The binder covers a patch of a cyanobacterial cAMP-binding protein where tyrosine-bearing strands meet a loop carrying a phenylalanine. Arginines and the acidic side of a helix lie along one edge.

Target sequence: MVASLPHFGAGGNFVEYPSRSFLPTVPNRLWLIESGYVRSYIYTEEGSLIVMGIWGPGEVVGAALYSIHPVYLETITPVQARSTAWVTYANKQHLYAAYLKQAEALLVIRSQKRVELMVTKLLQWLGQRFGQSLEQGQVLELRLTHQDIAEILGVTRVTITRTFGLLEQQGFMQRLSTQRIILREADVWHYQI

Starting minibinder, 63 residues: MLERHIEYQLRRYLDDGYSPEEAYRRLKRAAKAMEDPEEFRRETNRVFRKRGLYDLAREFLRR

The two are predicted to dock like this:
Amino acid sequence: MVASLPHFGAGGNFVEYPSRSFLPTVPNRLWLIESGYVRSYIYTEEGSLIVMGIWGPGEVVGAALYSIHPVYLETITPVQARSTAWVTYANKQHLYAAYLKQAEALLVIRSQKRVELMVTKLLQWLGQRFGQSLEQGQVLELRLTHQDIAEILGVTRVTITRTFGLLEQQGFMQRLSTQRIILREADVWHYQI
Amino acid sequence: MLERHIEYQLRRYLDDGYSPEEAYRRLKRAAKAMEDPEEFRRETNRVFRKRGLYDLAREFLRR
């Protein structure tokens, strides 16, 4: 039984999940992500998928953070995580604040009038959270397919594929592999061609 | 909206190149993460039956 972060010491009870699998959503269970990335999402009554958050190493997520259910916690990559109890978690306000920050960021990103700007703002936001800075820009190693990005933004996969091609042509980013993207510095955004 | 979720996940697995058998195996594992695993399993089988994959689902359950 895991009660708090101090009980997550080295050699603790990590659970490993392959990519595209699910973390349990039992109400009293929180997940501390040690490695990898998880997305949380819901479906509307009309059946549309809405991504509610992207969670990575050092972050805590669980069904208790959400008022809309069912909520799904799907691994995007292989994930190592350990659980703790929601009821006894000491700093619930910090968890809600982190969720609120994501919800606000996603709302602003999704409110953009142009898909190109939606994509660039999303990638900048993910880069700030999960990227590494290098001389040529930020390297984002989060494994998101074009379909994943389309679902985050509420647009089609084809639109995302075209938009990525345009951004690469304009020098905003360089794709190192299907899993790695270099994002140029933010001030380059103002001068896209 | 459990059916829509299962249909979505099945489509994603197939698009990612998984066989129907592996997709079923993954969905069976996913049921363990759900609040009502038996309901999830029943709906998974119904979706597989609708898509003509019922024999695979039945065989997998026997393991």
């Amino acid at each position: 039984m895991v009660a708090s972060l101090p009980h997550f010491g080295a050699g603790g009870n990590f659970v490993e999940y392959p990519s595209r699998s699910f973390l349990p959503t039992v109400p009293n269970r929180l997940w501390l992500i040690e490695s990898g990335y998880v997305r949380s999402y819901i479906y509307t009554e009309e059946g549309s998928l809405i991504v509610m958050g992207i969670w990575g190493p050092g972050e805590v997520v669980g069904a208790a953070l959400y008022s809309i259910h069912p909520v799904y916690l799907e691994t995007i990559t292989p994930v190592q995580a350990r659980s703790t109890a929601w009821v006894t978690y000491a700093n619930k306000q910090h968890l809600y604040a982190a969720y609120l920050k994501q919800a606000e960021a996603l709302l602003v990103i999704r409110s953009q009038k142009r898909v190109e700007l939606m994509v660039t703002k999303l990638l900048q936001w993910l880069g700030q959270r999960f990227g590494q800075s290098l001389e040529q820009g930020q390297v984002l190693e989060l494994r998101l397919t074009h379909q994943d990005i389309a679902e985050i933004l509420g647009v089609t996969r084809v639109t995302i594929t075209r938009t990525f091609g345009l951004l690469e042509q304009q020098g905003f980013m360089q794709r190192l592999s299907t899993q790695r993207i270099i994002l140029r510095e933010a001030d380059v955004w103002h001068y896209q061609i | 909206m459990l059916e829509r979720h299962i249909e979505y996940q099945l489509r994603r697995y197939l698009d990612d190149g998984y066989s129907p058998e592996e997709a079923y195996r993954r969905l069976k594992r996913a049921a363990k993460a759900m609040e009502d695993p038996e309901e999830f399993r029943r709906e998974t089988n119904r979706v597989f039956r609708k898509r003509g994959l019922y024999d695979l689902a039945r065989e997998f359950l026997r393991r």

All structures and binding effects here are computed, not measured. Each round alters the best design so far, called the reference.

What do R4Q and R12P do, when binder Arg4 rests on target Gly47 and binder Arg12 forms salt bridges with target Asp148 and Glu151?

Result: The pair is predicted to destabilize the complex. No reliable pose emerges, but proline removes the charge and probably disrupts the first helix.

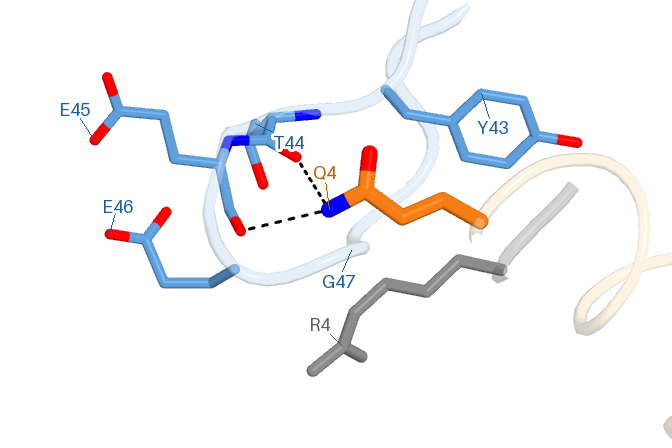
R4Q near target Tyr43, Glu45 and Gly47, with the old side chain gray, the new one orange and target residues blue. Throughout, dashed lines are the polar contacts of just the one model drawn; a bond that most other predictions lack is treated as absent in the text.

How about Y8R with E35I? Binder Tyr8 hydrogen-bonds to target Arg39 and Glu151, while binder Glu35, in a loop, grazes target Thr25.

Result: Destabilization is predicted, with the binder's placement uncertain. An arginine at position 8 may be repelled by target Arg39.

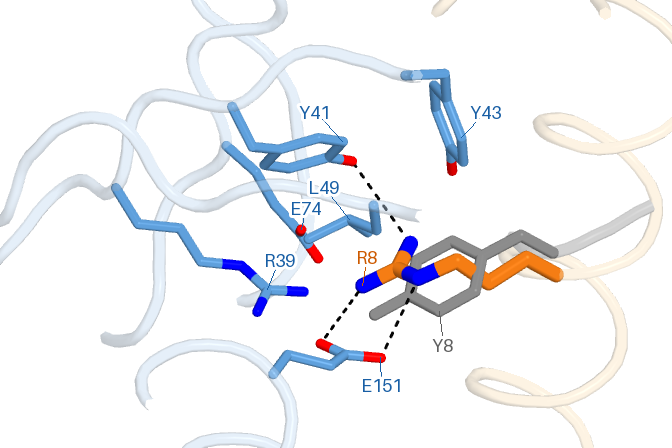
Y8R beside target Arg39, Leu49 and Glu151.

What follows from R4V and H5K? Binder Arg4 touches target Gly47, and binder His5 sits among target Phe22, Tyr41, Tyr43 and Tyr72, hydrogen-bonding to Tyr43.

Result: Predicted stability is essentially unchanged, and the reference stays. The valine touches target Tyr43 and Gly47. The lysine keeps most of the aromatic contacts and hydrogen-bonds to target Tyr41 instead, perhaps an even trade.

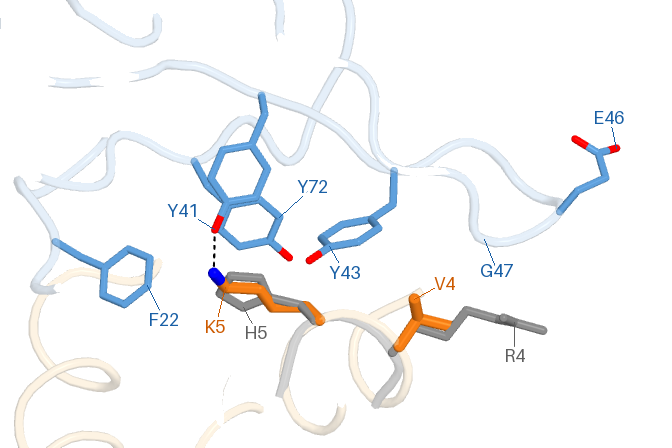
H5K and R4V near target Phe22, Tyr41, Tyr43 and Gly47.

What if R11Q, A33Y and E35K come together? Binder Ala33, in the second helix, lies against target Phe22 and Pro24 and shares a backbone hydrogen bond with target Thr25. The other positions make little or no contact.

Result: These replacements are predicted to destabilize the complex greatly. No pose is dependable, though tyrosine may be too bulky where the backbones meet.

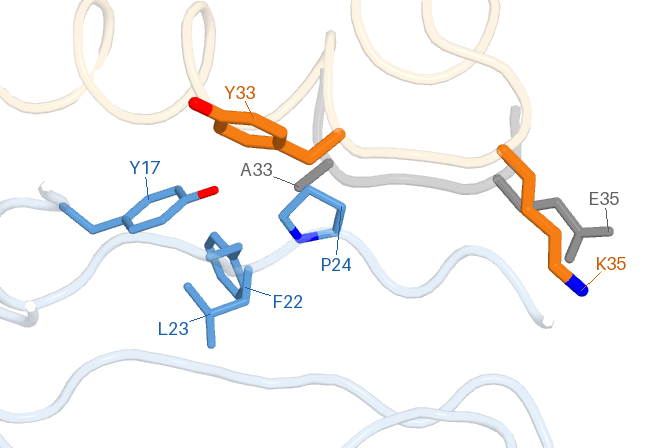
A33Y and E35K near target Phe22, Leu23 and Pro24.

How do R11K and R12K fare? Binder Arg11 has no lasting contact, whereas binder Arg12 pairs with target Asp148 and Glu151.

Result: The complex is predicted to be less stable, its geometry unresolved. Charge is preserved, so arginine's reach and branched hydrogen bonding may matter.

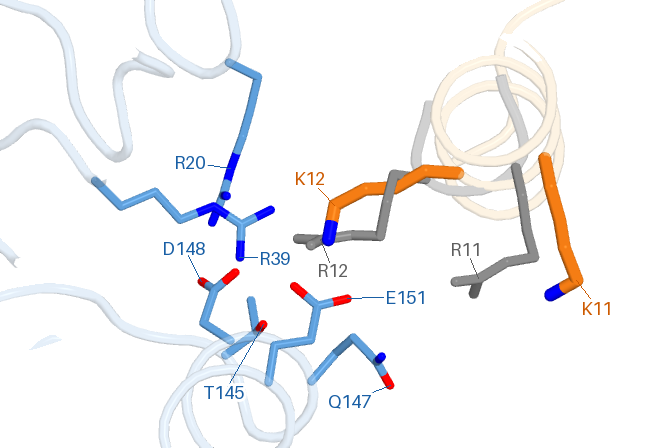
R12K and R11K near target Gln147, Asp148 and Glu151.

What comes of R29K, A30Y and E35Y? Of these binder positions, only Ala30 is firmly engaged, against target Phe22.

Result: Strong destabilization is predicted, without a clear pose. A tyrosine ring may not fit where alanine's methyl group sat.

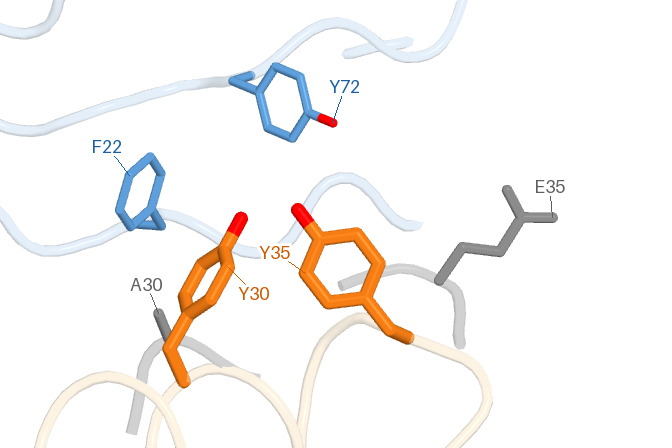
A30Y and E35Y near target Phe22 and Tyr72.

And R4V with A30L, at the binder's contacts with target Gly47 and Phe22, respectively?

Result: This combination is predicted to destabilize the complex and leaves the pose in doubt. R4V was tolerated alongside H5K, so leucine's bulk is the likelier cause.

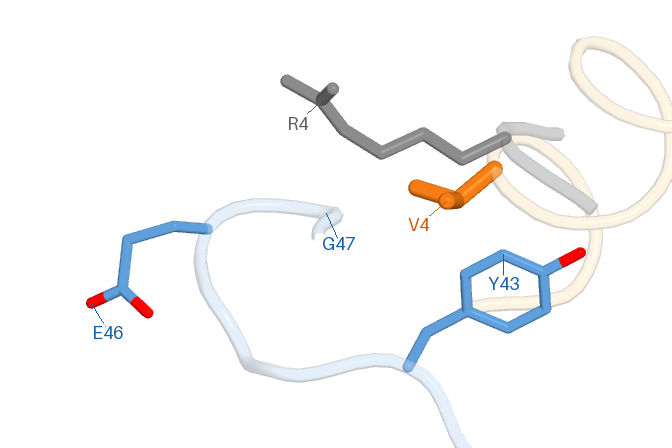
R4V beside target Tyr43, Glu46 and Gly47.

What happens with R29N and A30G, where binder Arg29 has no steady partner and binder Ala30 meets target Phe22?

Result: Predicted stability falls, and no arrangement is convincing. Glycine gives up the methyl contact and may loosen the helix, as may asparagine.

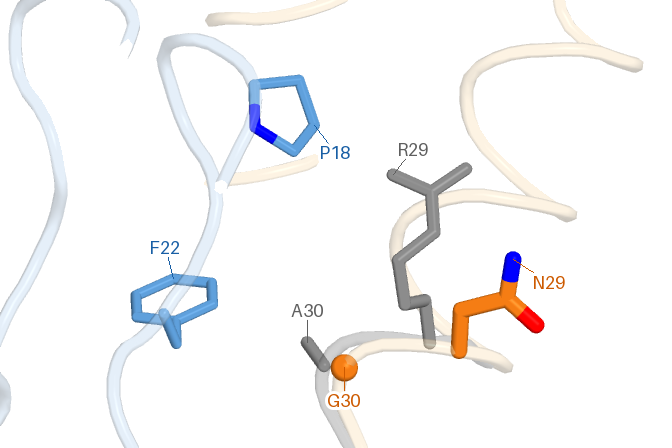
A30G and R29N near target Pro18 and Phe22.

What about L2K and R4Y, given that binder Leu2 brushes target Tyr72 and binder Arg4 rests on target Gly47?

Result: The pair is predicted to stabilize the complex and enters the reference. The binder shifts, and its Tyr4 meets target Pro70 while hydrogen-bonding through its backbone to target Tyr72. Binder Gln9 gains a hydrogen bond to target Tyr43 as binder His5 loses its own. Binder Lys2 has no steady contact, so the tyrosine may matter more, though neither is tested alone.

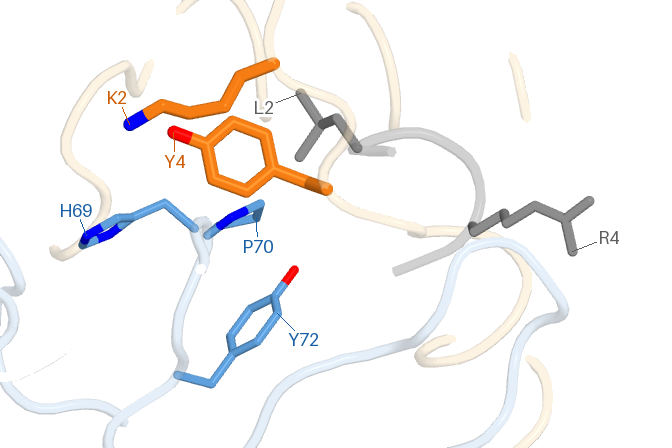
R4Y and L2K near target His69, Pro70 and Tyr72, with the old binder laid onto the new pose.

What do Y4M, A30I and E35F bring? In the new reference, these binder positions touch target Pro70, Phe22 and Pro27, respectively.

Result: A large loss of stability is predicted, with no trustworthy pose. Branched isoleucine may crowd target Phe22, although the other replacements could contribute.

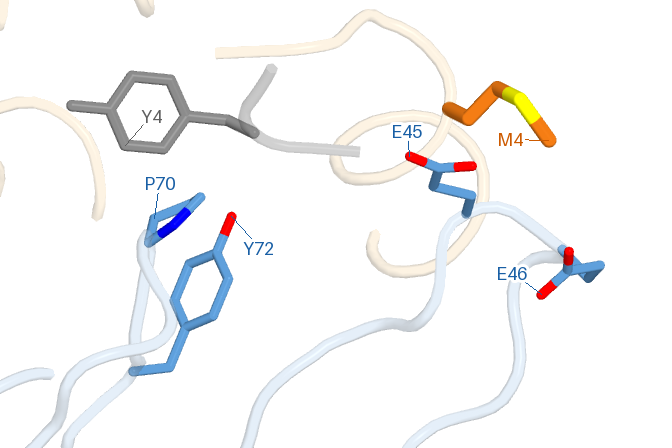
Y4M near target Pro70 and Tyr72, overlaid on the reference pose.

How does Y4M do with R12Y and A33R? Binder Tyr4 touches target Pro70, binder Arg12 now pairs with target Glu74 and Glu151, and binder Ala33 lies against target Phe22 and Pro24.

Result: The set is predicted to destabilize the complex severely. The pose is undetermined, but lost salt bridges and crowding at position 33 are plausible causes.

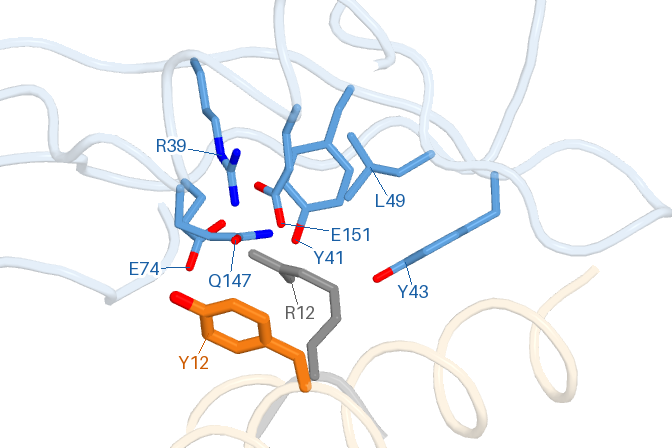
R12Y near target Arg39, Glu74 and Glu151, overlaid on the reference pose.

What of H5F and R26M, with binder His5 now leaning on target Tyr43 and binder Arg26 skimming target Arg20?

Result: Together they are predicted to destabilize the complex. The phenylalanine nestles among target Phe22, Tyr41, Tyr43 and Tyr72, but binder Tyr4 leaves target Pro70 and Tyr72, and binder Glu35 leaves target Pro27. The contacts do not show which replacement is responsible.

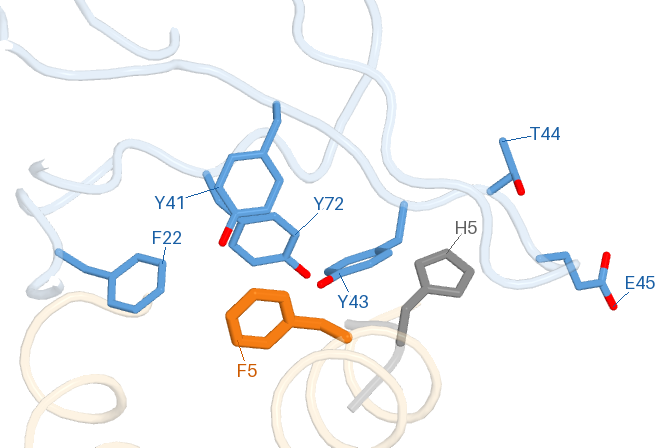
H5F among target Phe22, Tyr41, Tyr43 and Tyr72.

How do Y4M and A30I behave as a pair, replacing binder residues that touch target Pro70 and Phe22?

Result: Predicted stability drops sharply, and the binder cannot be placed reliably. The earlier large loss therefore does not require E35F, and crowding at position 30 remains a likely cause.

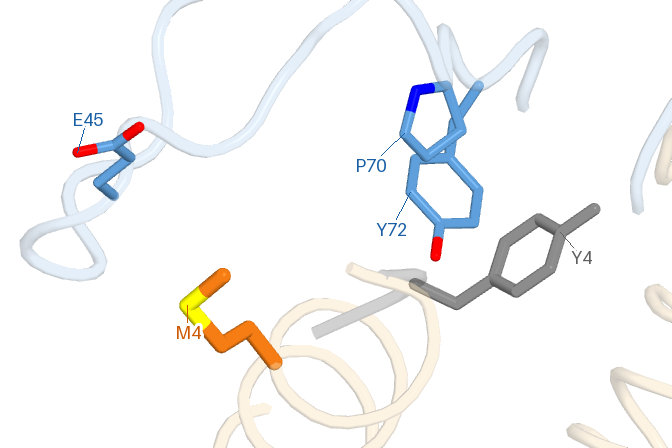
Y4M near target Glu45, Pro70 and Tyr72, overlaid on the reference pose.

What is the effect of M1G, H5F and Q9L? Binder Met1 has no steady contact, binder His5 touches target Tyr43, and binder Gln9 hydrogen-bonds to target Tyr41 and Tyr43.

Result: The trio is predicted to stabilize the complex and is carried forward. The pose shifts, with binder Phe5 in the aromatic cluster and binder Leu9 against target Phe22. Binder Tyr8 regains hydrogen bonds to target Arg39 and Glu151, while binder Tyr4 leaves target Pro70 and Tyr72. Since H5F lost ground alongside R26M, the ring may benefit from a nonpolar neighbor or from keeping binder Arg26.

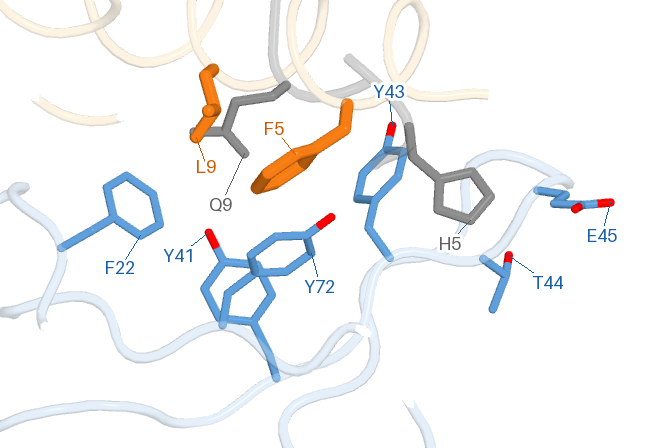
H5F and Q9L near target Phe22, Tyr41, Tyr43 and Tyr72.

Where do F5L and A33L lead, with binder Phe5 in the aromatic cluster and binder Ala33 hydrogen-bonded to target Thr25?

Result: They are predicted to destabilize the complex substantially. Binder Leu5 keeps target Tyr43 and Tyr72 but misses Phe22 and Tyr41, and binder Leu33 loses the hydrogen bonds to target Thr25. Leucine may underfill the first site and push the backbones apart at the second.

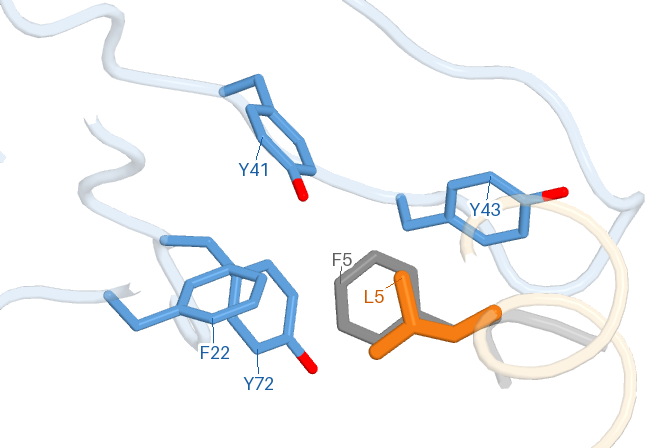
F5L among target Phe22, Tyr41, Tyr43 and Tyr72.

What if Y13F accompanies A30I? Binder Tyr13 hydrogen-bonds to the backbone of target Arg20, and binder Ala30 still meets target Phe22.

Result: A far less stable complex is predicted, with no settled pose. Losing the hydroxyl may add to the suspected crowding by isoleucine.

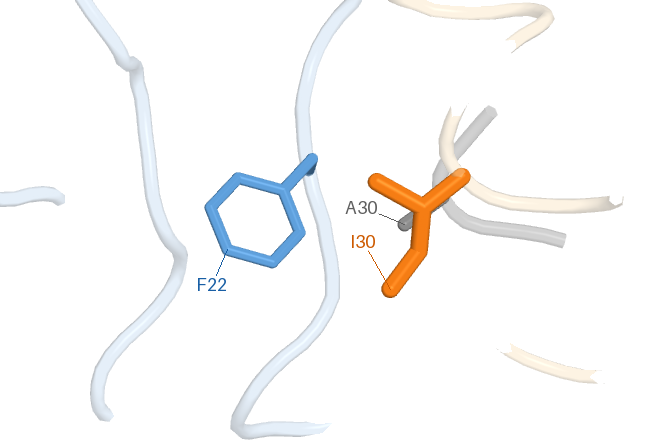
A30I beside target Phe22.

How do Y4K and L10F play out, when binder Tyr4 only grazes target Tyr43 and Glu45, and binder Leu10 has no steady target contact?

Result: These replacements are predicted to stabilize the complex and join the reference. Binder Lys4 hydrogen-bonds to the backbone of target Glu45, in an acidic loop that may suit its charge. Binder Glu35 gains contacts with target His69 and Pro70. Binder Phe10 stays off the interface but might alter the binder's internal packing.

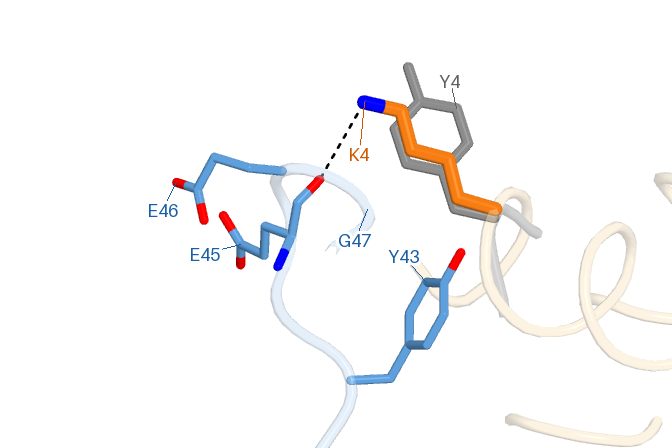
Y4K near target Tyr43, Glu45 and Glu46.

That reference is the best design overall, predicted to form a far more stable complex than the start. It carries M1G, L2K, R4K, H5F, Q9L and L10F.

Final sequence: GKEKFIEYLFRRYLDDGYSPEEAYRRLKRAAKAMEDPEEFRRETNRVFRKRGLYDLAREFLRR

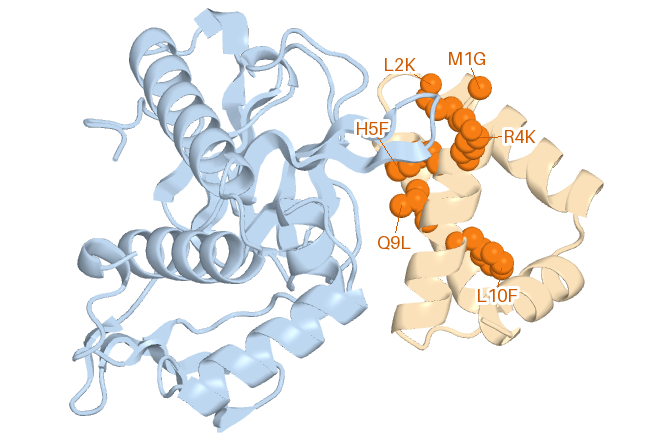
The final complex, with the target pale blue, the binder pale orange and side chains that differ from the start as orange spheres.

The predictions favor a nonpolar center on the binder's first helix: Phe5 against target Tyr41, Tyr43 and Tyr72, together with Leu9 on target Phe22. Around it they favor polar partners, with binder Lys4 at the target's acidic loop, binder Tyr8 bridging target Arg39 and Glu151, and binder Arg12 paired with target Asp148 and Glu151. On the second helix they favor alanine at positions 30 and 33, small enough to lie close to the target's Phe22 loop.

They disfavor bulk at either alanine, glycine at binder position 30, and replacing binder Tyr8 or Arg12. Because every round combines replacements, each of these preferences remains an inference.